# Mutating a nanobody against a Persicobacter FeS cluster biogenesis protein

The target is an FeS cluster biogenesis domain-containing protein from Persicobacter, possibly one domain of a longer chain.

Target sequence: MEPIKITEKAVAFIKEAFESKKVPEGYVLRVGAKGGGCSGVNTYLGFDKIKEDDKEFVIEGLQVVVQKKEMMFLIGKKLDYVEEGELKGFVFE

Its site centres on two strand segments, N42–F47 and L87–F92, flanked by K21, P24 and Y27 on one side and acidic E84 and E86 on the other. The binder is a 123-residue nanobody, numbered sequentially rather than by an antibody scheme.

Starting nanobody: QVQLVETGGGLVQAGGSLRLSCVASGGTSSIDSVGWFRQAPGKERDFVAGINLRSGSTYYQDSVKGRFTISRDNAKNTVYLQMNSLKPEDTAVYYCKAPIRGEGPYGLPYHVWGRGTLVTVSS

The predicted pose of the binder on its target:
Amino acid sequence: MEPIKITEKAVAFIKEAFESKKVPEGYVLRVGAKGGGCSGVNTYLGFDKIKEDDKEFVIEGLQVVVQKKEMMFLIGKKLDYVEEGELKGFVFE
Amino acid sequence: QVQLVETGGGLVQAGGSLRLSCVASGGTSSIDSVGWFRQAPGKERDFVAGINLRSGSTYYQDSVKGRFTISRDNAKNTVYLQMNSLKPEDTAVYYCKAPIRGEGPYGLPYHVWGRGTLVTVSS
Repeated sequence: MEPIKITEKAVAFIKEAFESKKVPEGYVLRVGAKGGGCSGVNTYLGFDKIKEDDKEFVIEGLQVVVQKKEMMFLIGKKLDYVEEGELKGFVFE
Repeated sequence: QVQLVETGGGLVQAGGSLRLSCVASGGTSSIDSVGWFRQAPGKERDFVAGINLRSGSTYYQDSVKGRFTISRDNAKNTVYLQMNSLKPEDTAVYYCKAPIRGEGPYGLPYHVWGRGTLVTVSS
């Protein structure tokens, strides 16, 4: 029932960020996507409150929300964390 | 939203040169590094070159060292890829990519790609 996969490395960085940013209770991981032109989709990521038009999931023990209209851009993707020299951050592959 | 747009691609003879530009807009203060990547037909995207916008440090894939130079003009929010001594195997769609610091106190850093610009090197 998982729309995306999340790697162990990504889970670790997400959990660390939740603590270091002192994220309030009730905030969950929001995964989003915008674009969809011929060059692809740009994703975005952060902690946010659950909203009315969200779909909710539990993935690798993380509560995750995705807006219904953005779901089609994310299905089948894998969320990872990469460190390509100084190009550090989350990616969807 | 941060957007990256590549320009400068085209058709060029082997041995020739091209200069690609990656122009950033929409909250560019959140960009600390930019990388160029390329994807040849039927292949995966490969790293080409990267630059740290604050320090100016640069990094190159071995196959392009000495031929390609990445540089920046922070006033124009632009990163360049000067490609010299081009070979047919350099033919690819070239993309710039940047990790973006997330917005607000709870945003997470994520990567943004440009749409790509085609470089064709003919023999």

Its CDR3 forms backbone hydrogen bonds with both strands, while CDR1, CDR2 and the framework meet target E84–L87. Nothing here is measured in a lab: all structures are predicted, and each effect is judged from the modelled interface. Every candidate mutates the best design so far and is compared with it.

## 1. Y106→D

In CDR3, Y106 lies against target V23, P24, Y27 and F47, and pairs its backbone with F47. Aspartate is expected to reduce affinity. The complex cannot be modelled reliably, perhaps because a charge is costly on this nonpolar patch.

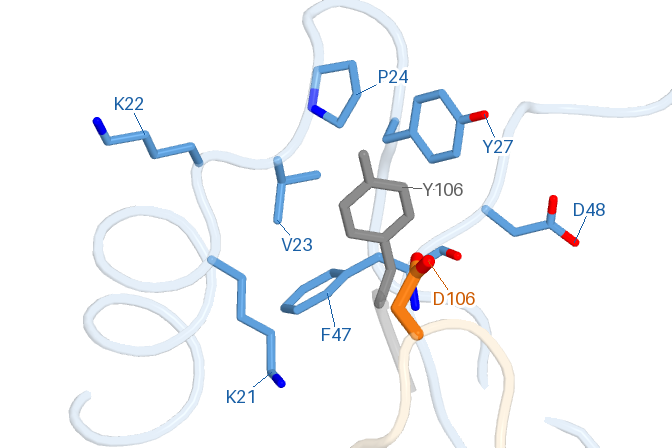
Y106→D near target P24, Y27 and F47, with the old side chain gray, the new one orange and target residues blue. The close-ups each come from a single predicted structure, whose polar contacts are dashed; some don't hold up in repeat predictions, and the text doesn't count them.

## 2. L108→V and H111→V

CDR3's L108 contacts target K21, L45, G46, F47 and F90, while H111 touches L87, G89 and V91. Predicted affinity is lower. No dependable pose emerges; shortening both side chains may remove too much packing, but their effects cannot be separated.

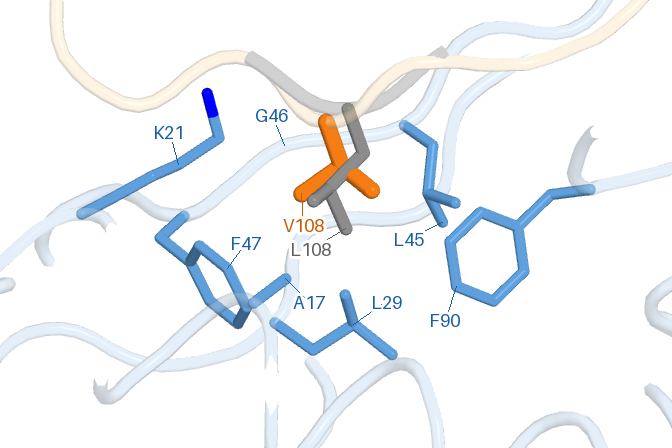
L108→V near target L45, F47 and F90.

## 3. Y106→T

Threonine replaces the ring that covers target V23, P24, Y27 and F47. Predicted affinity is about the same. T106 keeps Y27, F47 and the backbone bond, suggesting that a small uncharged residue can suffice. The starting design stays.

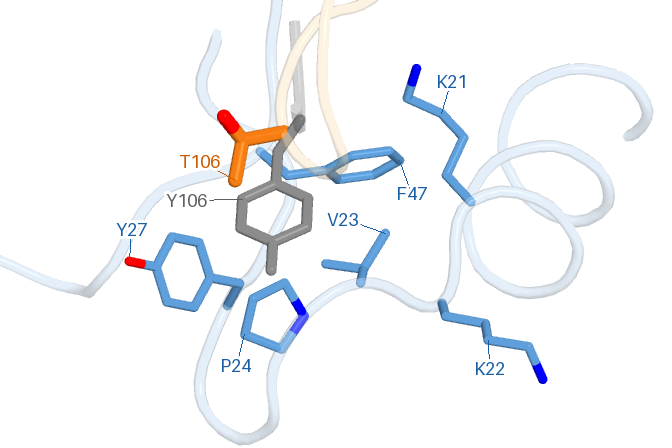
Y106→T near target P24, Y27 and F47.

## 4. V34→A and Y59→D

V34 in CDR1 only grazes target L87, as Y59 in CDR2 does E86. The pair is expected to enhance affinity and is carried forward. D59 touches target G85, while binder S57 gains a hydrogen bond to E86 and K97 meets L87. Smaller residues may let this edge settle closer, though neither can be credited alone.

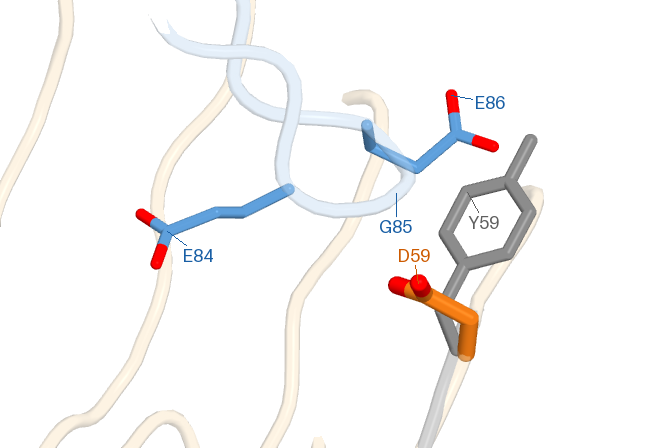
Y59→D near target E84, G85 and E86, with the old binder laid onto the new pose.

## 5. A34→V and H111→P

A34 has little contact with target L87. H111 now touches V82, L87, G89 and V91, and its backbone bonds to F90. Predicted affinity falls. P111 loses that packing and bond, and binder K97 loses its salt bridge to target E84. Proline has no backbone NH and suits strand pairing poorly, although V34 may contribute.

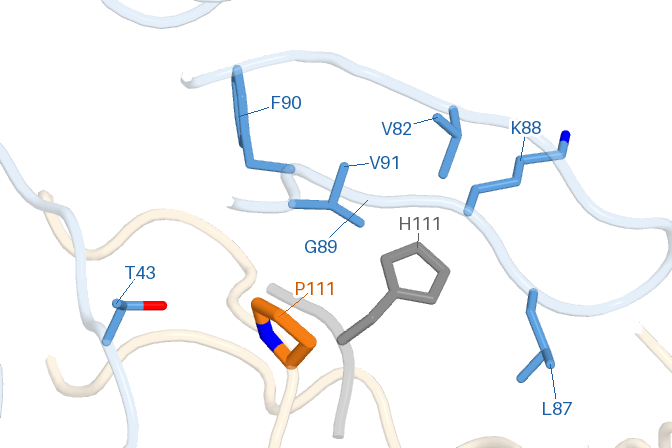
H111→P near target L87, G89, F90 and V91.

## 6. I51→F and L108→I

I51 in CDR2 skirts target E86 and L87, while L108 rests on L45, G46, F47 and F90. Little change in affinity is expected, and neither mutation is kept. F51 remains peripheral and I108 preserves leucine's contacts, as suits a similar hydrophobic residue.

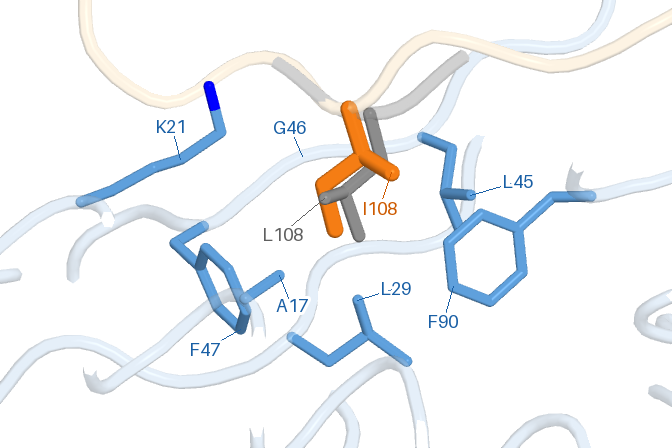
L108→I near target L45, F47 and F90.

## 7. A34→V and Y106→L

A34 is at the margin of target L87, and Y106 covers the patch around Y27 and F47. This candidate has lower predicted affinity. L106 retains tyrosine's partners, and only binder K97's contact with target L87 disappears. The contacts hardly explain the drop.

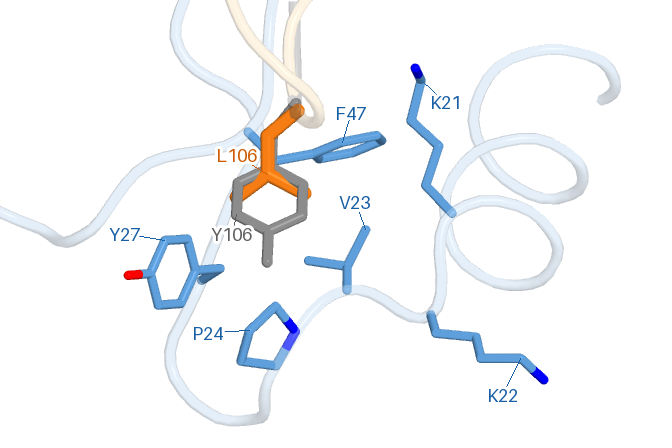
Y106→L near target V23, P24, Y27 and F47.

## 8. G35→F and P105→D

G35 in CDR1 scarcely reaches target L87, and the backbone of P105 in CDR3 bonds to K21. The mutations are expected to reduce affinity. D105 keeps the bond and F35 meets L87, but the pose shifts, and binder S33 and N52 lose contacts with target E86. The added ring may push this edge aside.

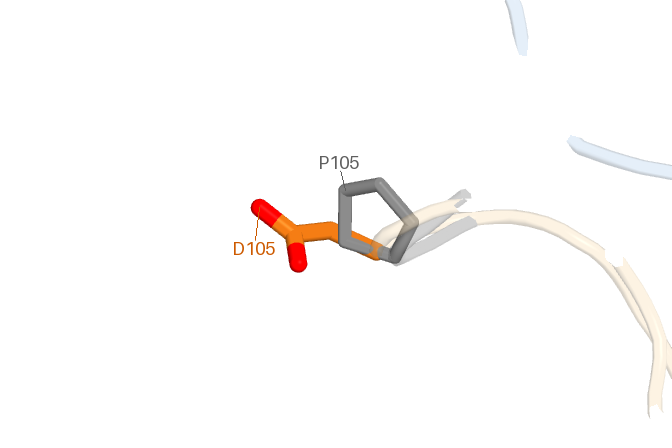
P105→D, with no target residue close enough to draw.

## 9. L108→K

L108 sits against target L45, G46, F47 and F90. With lysine, predicted affinity is far lower. No reliable pose is found, probably because this hydrophobic pocket, which accepts isoleucine, cannot accommodate a charge.

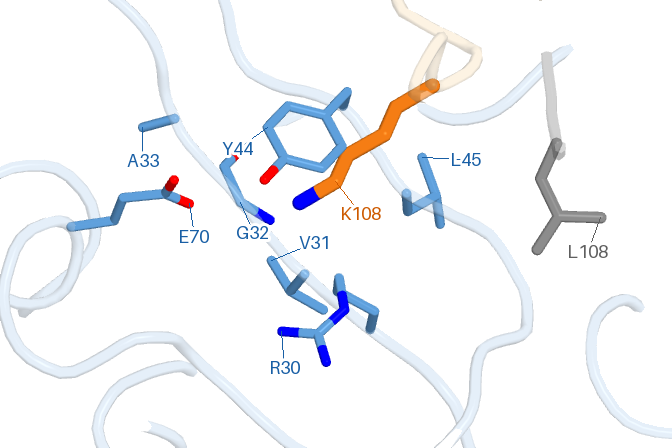
L108→K near target V31, Y44 and L45, with the variant laid onto the earlier design's pose.

## 10. H111→F

H111 touches target V82, L87, G89 and V91 and also hydrogen-bonds to the G89 backbone. Phenylalanine is expected to enhance affinity and joins the best design so far. F111 contacts V82, L87, K88 and G89 and keeps the backbone bond to F90, while binder Y110 gains packing on F90. A nonpolar ring seems worth more here than histidine's extra hydrogen bond.

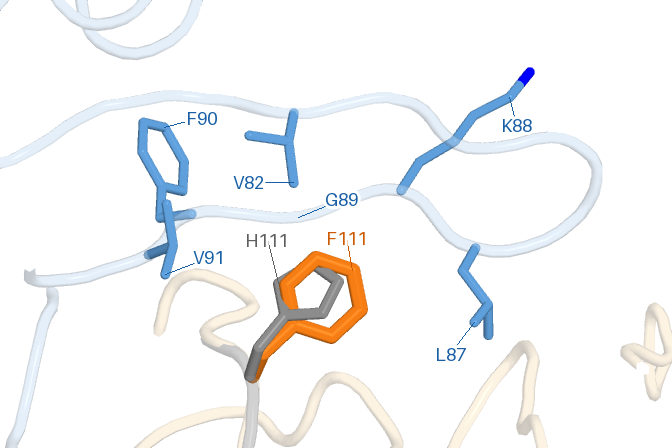
H111→F near target V82, L87, K88 and G89.

## 11. S57→T

S57 in CDR2 hydrogen-bonds to target E86. Threonine leaves predicted affinity essentially unchanged and is not adopted. T57 simply touches E86 while binder N52 gains a hydrogen bond to it, apparently an even trade.

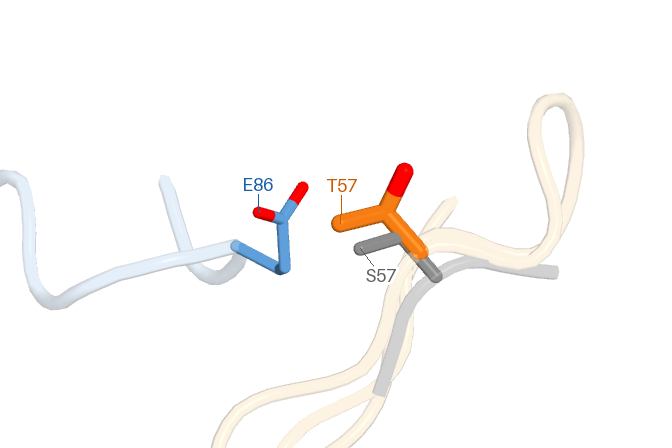
S57→T beside target E86.

## 12. G107→L and P109→G

In CDR3, the G107 backbone bonds to target K21, and P109 both lies on F90 and pairs with its backbone. Predicted affinity goes down. L107 adds contact with target Y44, but G109 loses its hold on F90. Giving up proline's packing and rigidity is a plausible cause, though leucine may share responsibility.

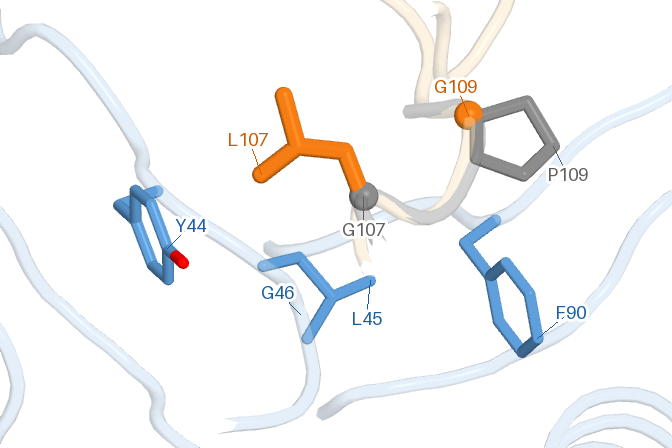
G107→L and P109→G near target Y44, L45 and F90.

## 13. I51→K and P105→E

I51 and P105 now only brush target E86 and K21, respectively. Affinity is expected to stay level, and both mutations are left behind. Despite their complementary charges, neither new residue forms a salt bridge, probably because both remain peripheral.

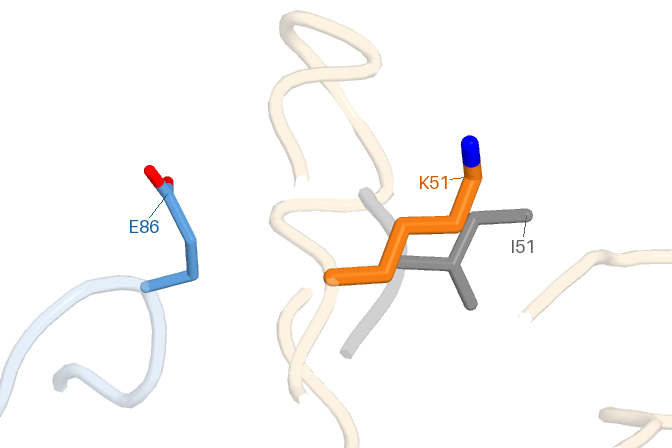
I51→K near target E86.

## 14. E103→D and G107→R

CDR3's E103 and G107 make backbone hydrogen bonds to target Y44 and K21, respectively. Predicted affinity holds steady, so the best design so far stands. R107 packs against and hydrogen-bonds to Y44, but D103 has no stable contact and binder Y110 leaves Y44. Gains and losses may cancel.

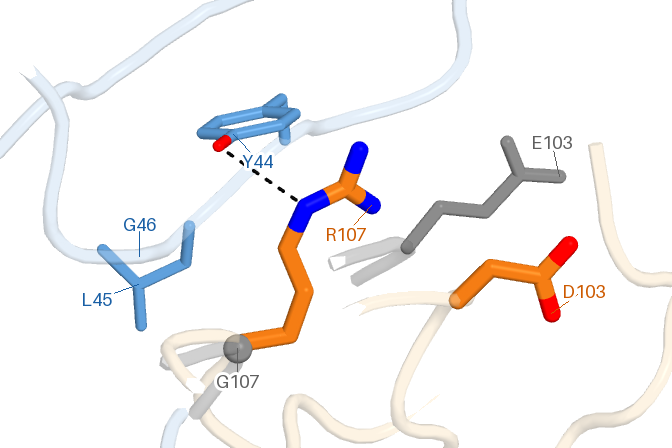
G107→R and E103→D near target Y44, L45 and G46.

## 15. A34→V and G107→L

A34 grazes target L87, and G107 bonds to K21 through its backbone. Together these mutations are expected to reduce affinity sharply. L107 keeps that bond, while binder Q1 leaves target N42 and contacts around E86 rearrange, which does not explain so large a drop. All three candidates restoring V34 fare worse, but each carries a second mutation.

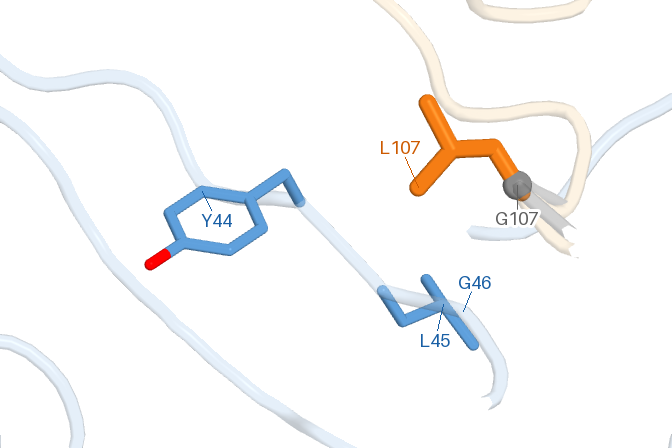
G107→L near target Y44, L45 and G46.

## 16. L108→V

Valine alone now replaces the leucine on target L45, G46, F47 and F90. Predicted affinity is similar, and leucine stays. V108 retains those contacts and the backbone bond to L45. This points toward H111→V as the problem in candidate 2, although the surrounding design has since changed.

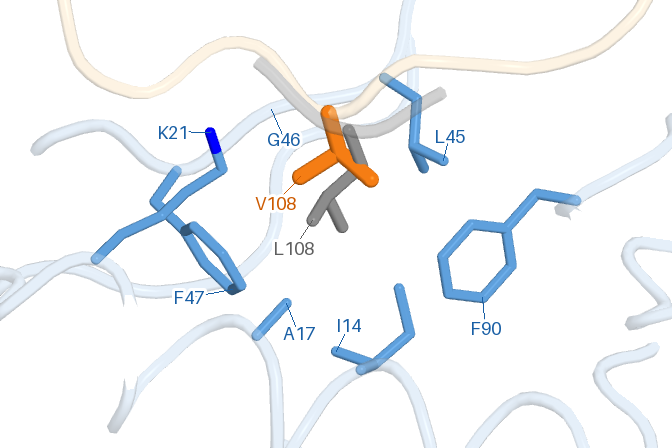
L108→V near target L45, F47 and F90.

## 17. P105→L and Y110→V

P105 has minimal contact with target K21. CDR3's Y110 touches T43, Y44 and F90 and hydrogen-bonds to the T43 backbone. Predicted affinity is higher, and both mutations are kept. L105 stays peripheral, V110 contacts Y44, L45, F90 and F92, and binder E103 gains a salt bridge to target K34. Valine may fit better between the strands, though its effect is not isolated.

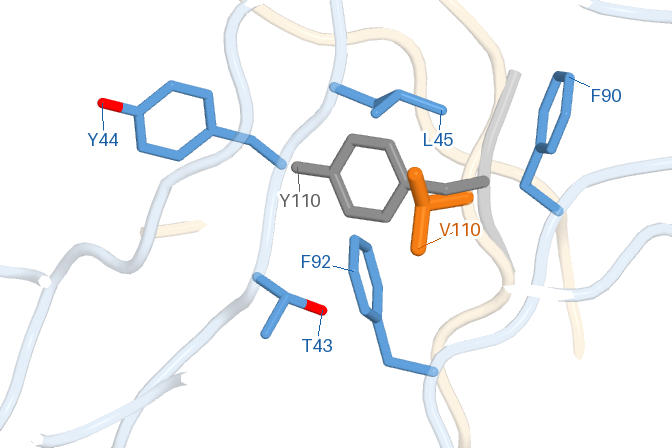
Y110→V near target Y44, L45, F90 and F92.

## What the target wants from a binder

The best design overall is candidate 17, carrying V34→A, Y59→D, P105→L, Y110→V and H111→F. Its interface is confidently modelled, and its predicted affinity is far higher than at the start.

Final nanobody: QVQLVETGGGLVQAGGSLRLSCVASGGTSSIDSAGWFRQAPGKERDFVAGINLRSGSTDYQDSVKGRFTISRDNAKNTVYLQMNSLKPEDTAVYYCKAPIRGEGLYGLPVFVWGRGTLVTVSS

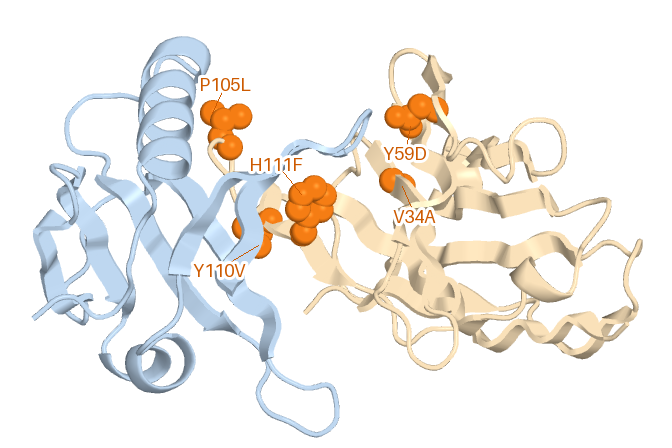
The final complex, with the target pale blue, the binder pale orange and side chains that differ from the start as orange spheres.

The predictions favor a largely hydrophobic CDR3 segment whose backbone pairs with target L45, F47 and F90. Binder position 106 takes tyrosine or threonine against target Y27 and F47. Position 108 needs an aliphatic residue, with leucine, isoleucine and valine comparable. Proline at 109 and valine at 110 cover target F90 in the best design, and phenylalanine at 111, beside target V82 and L87, is the one improvement shown in isolation.

At the edge, the modelled interface suits small polar residues at binder 33, 52 and 57 around target E86. Positions 51 and 105 seem tolerant.

The clearest things to avoid are aspartate at 106 and lysine at 108. Valine at 34, phenylalanine at 35, leucine at 106 or 107, glycine at 109, and proline or valine at 111 are also suspect, though each accompanies lower predicted affinity only alongside another mutation.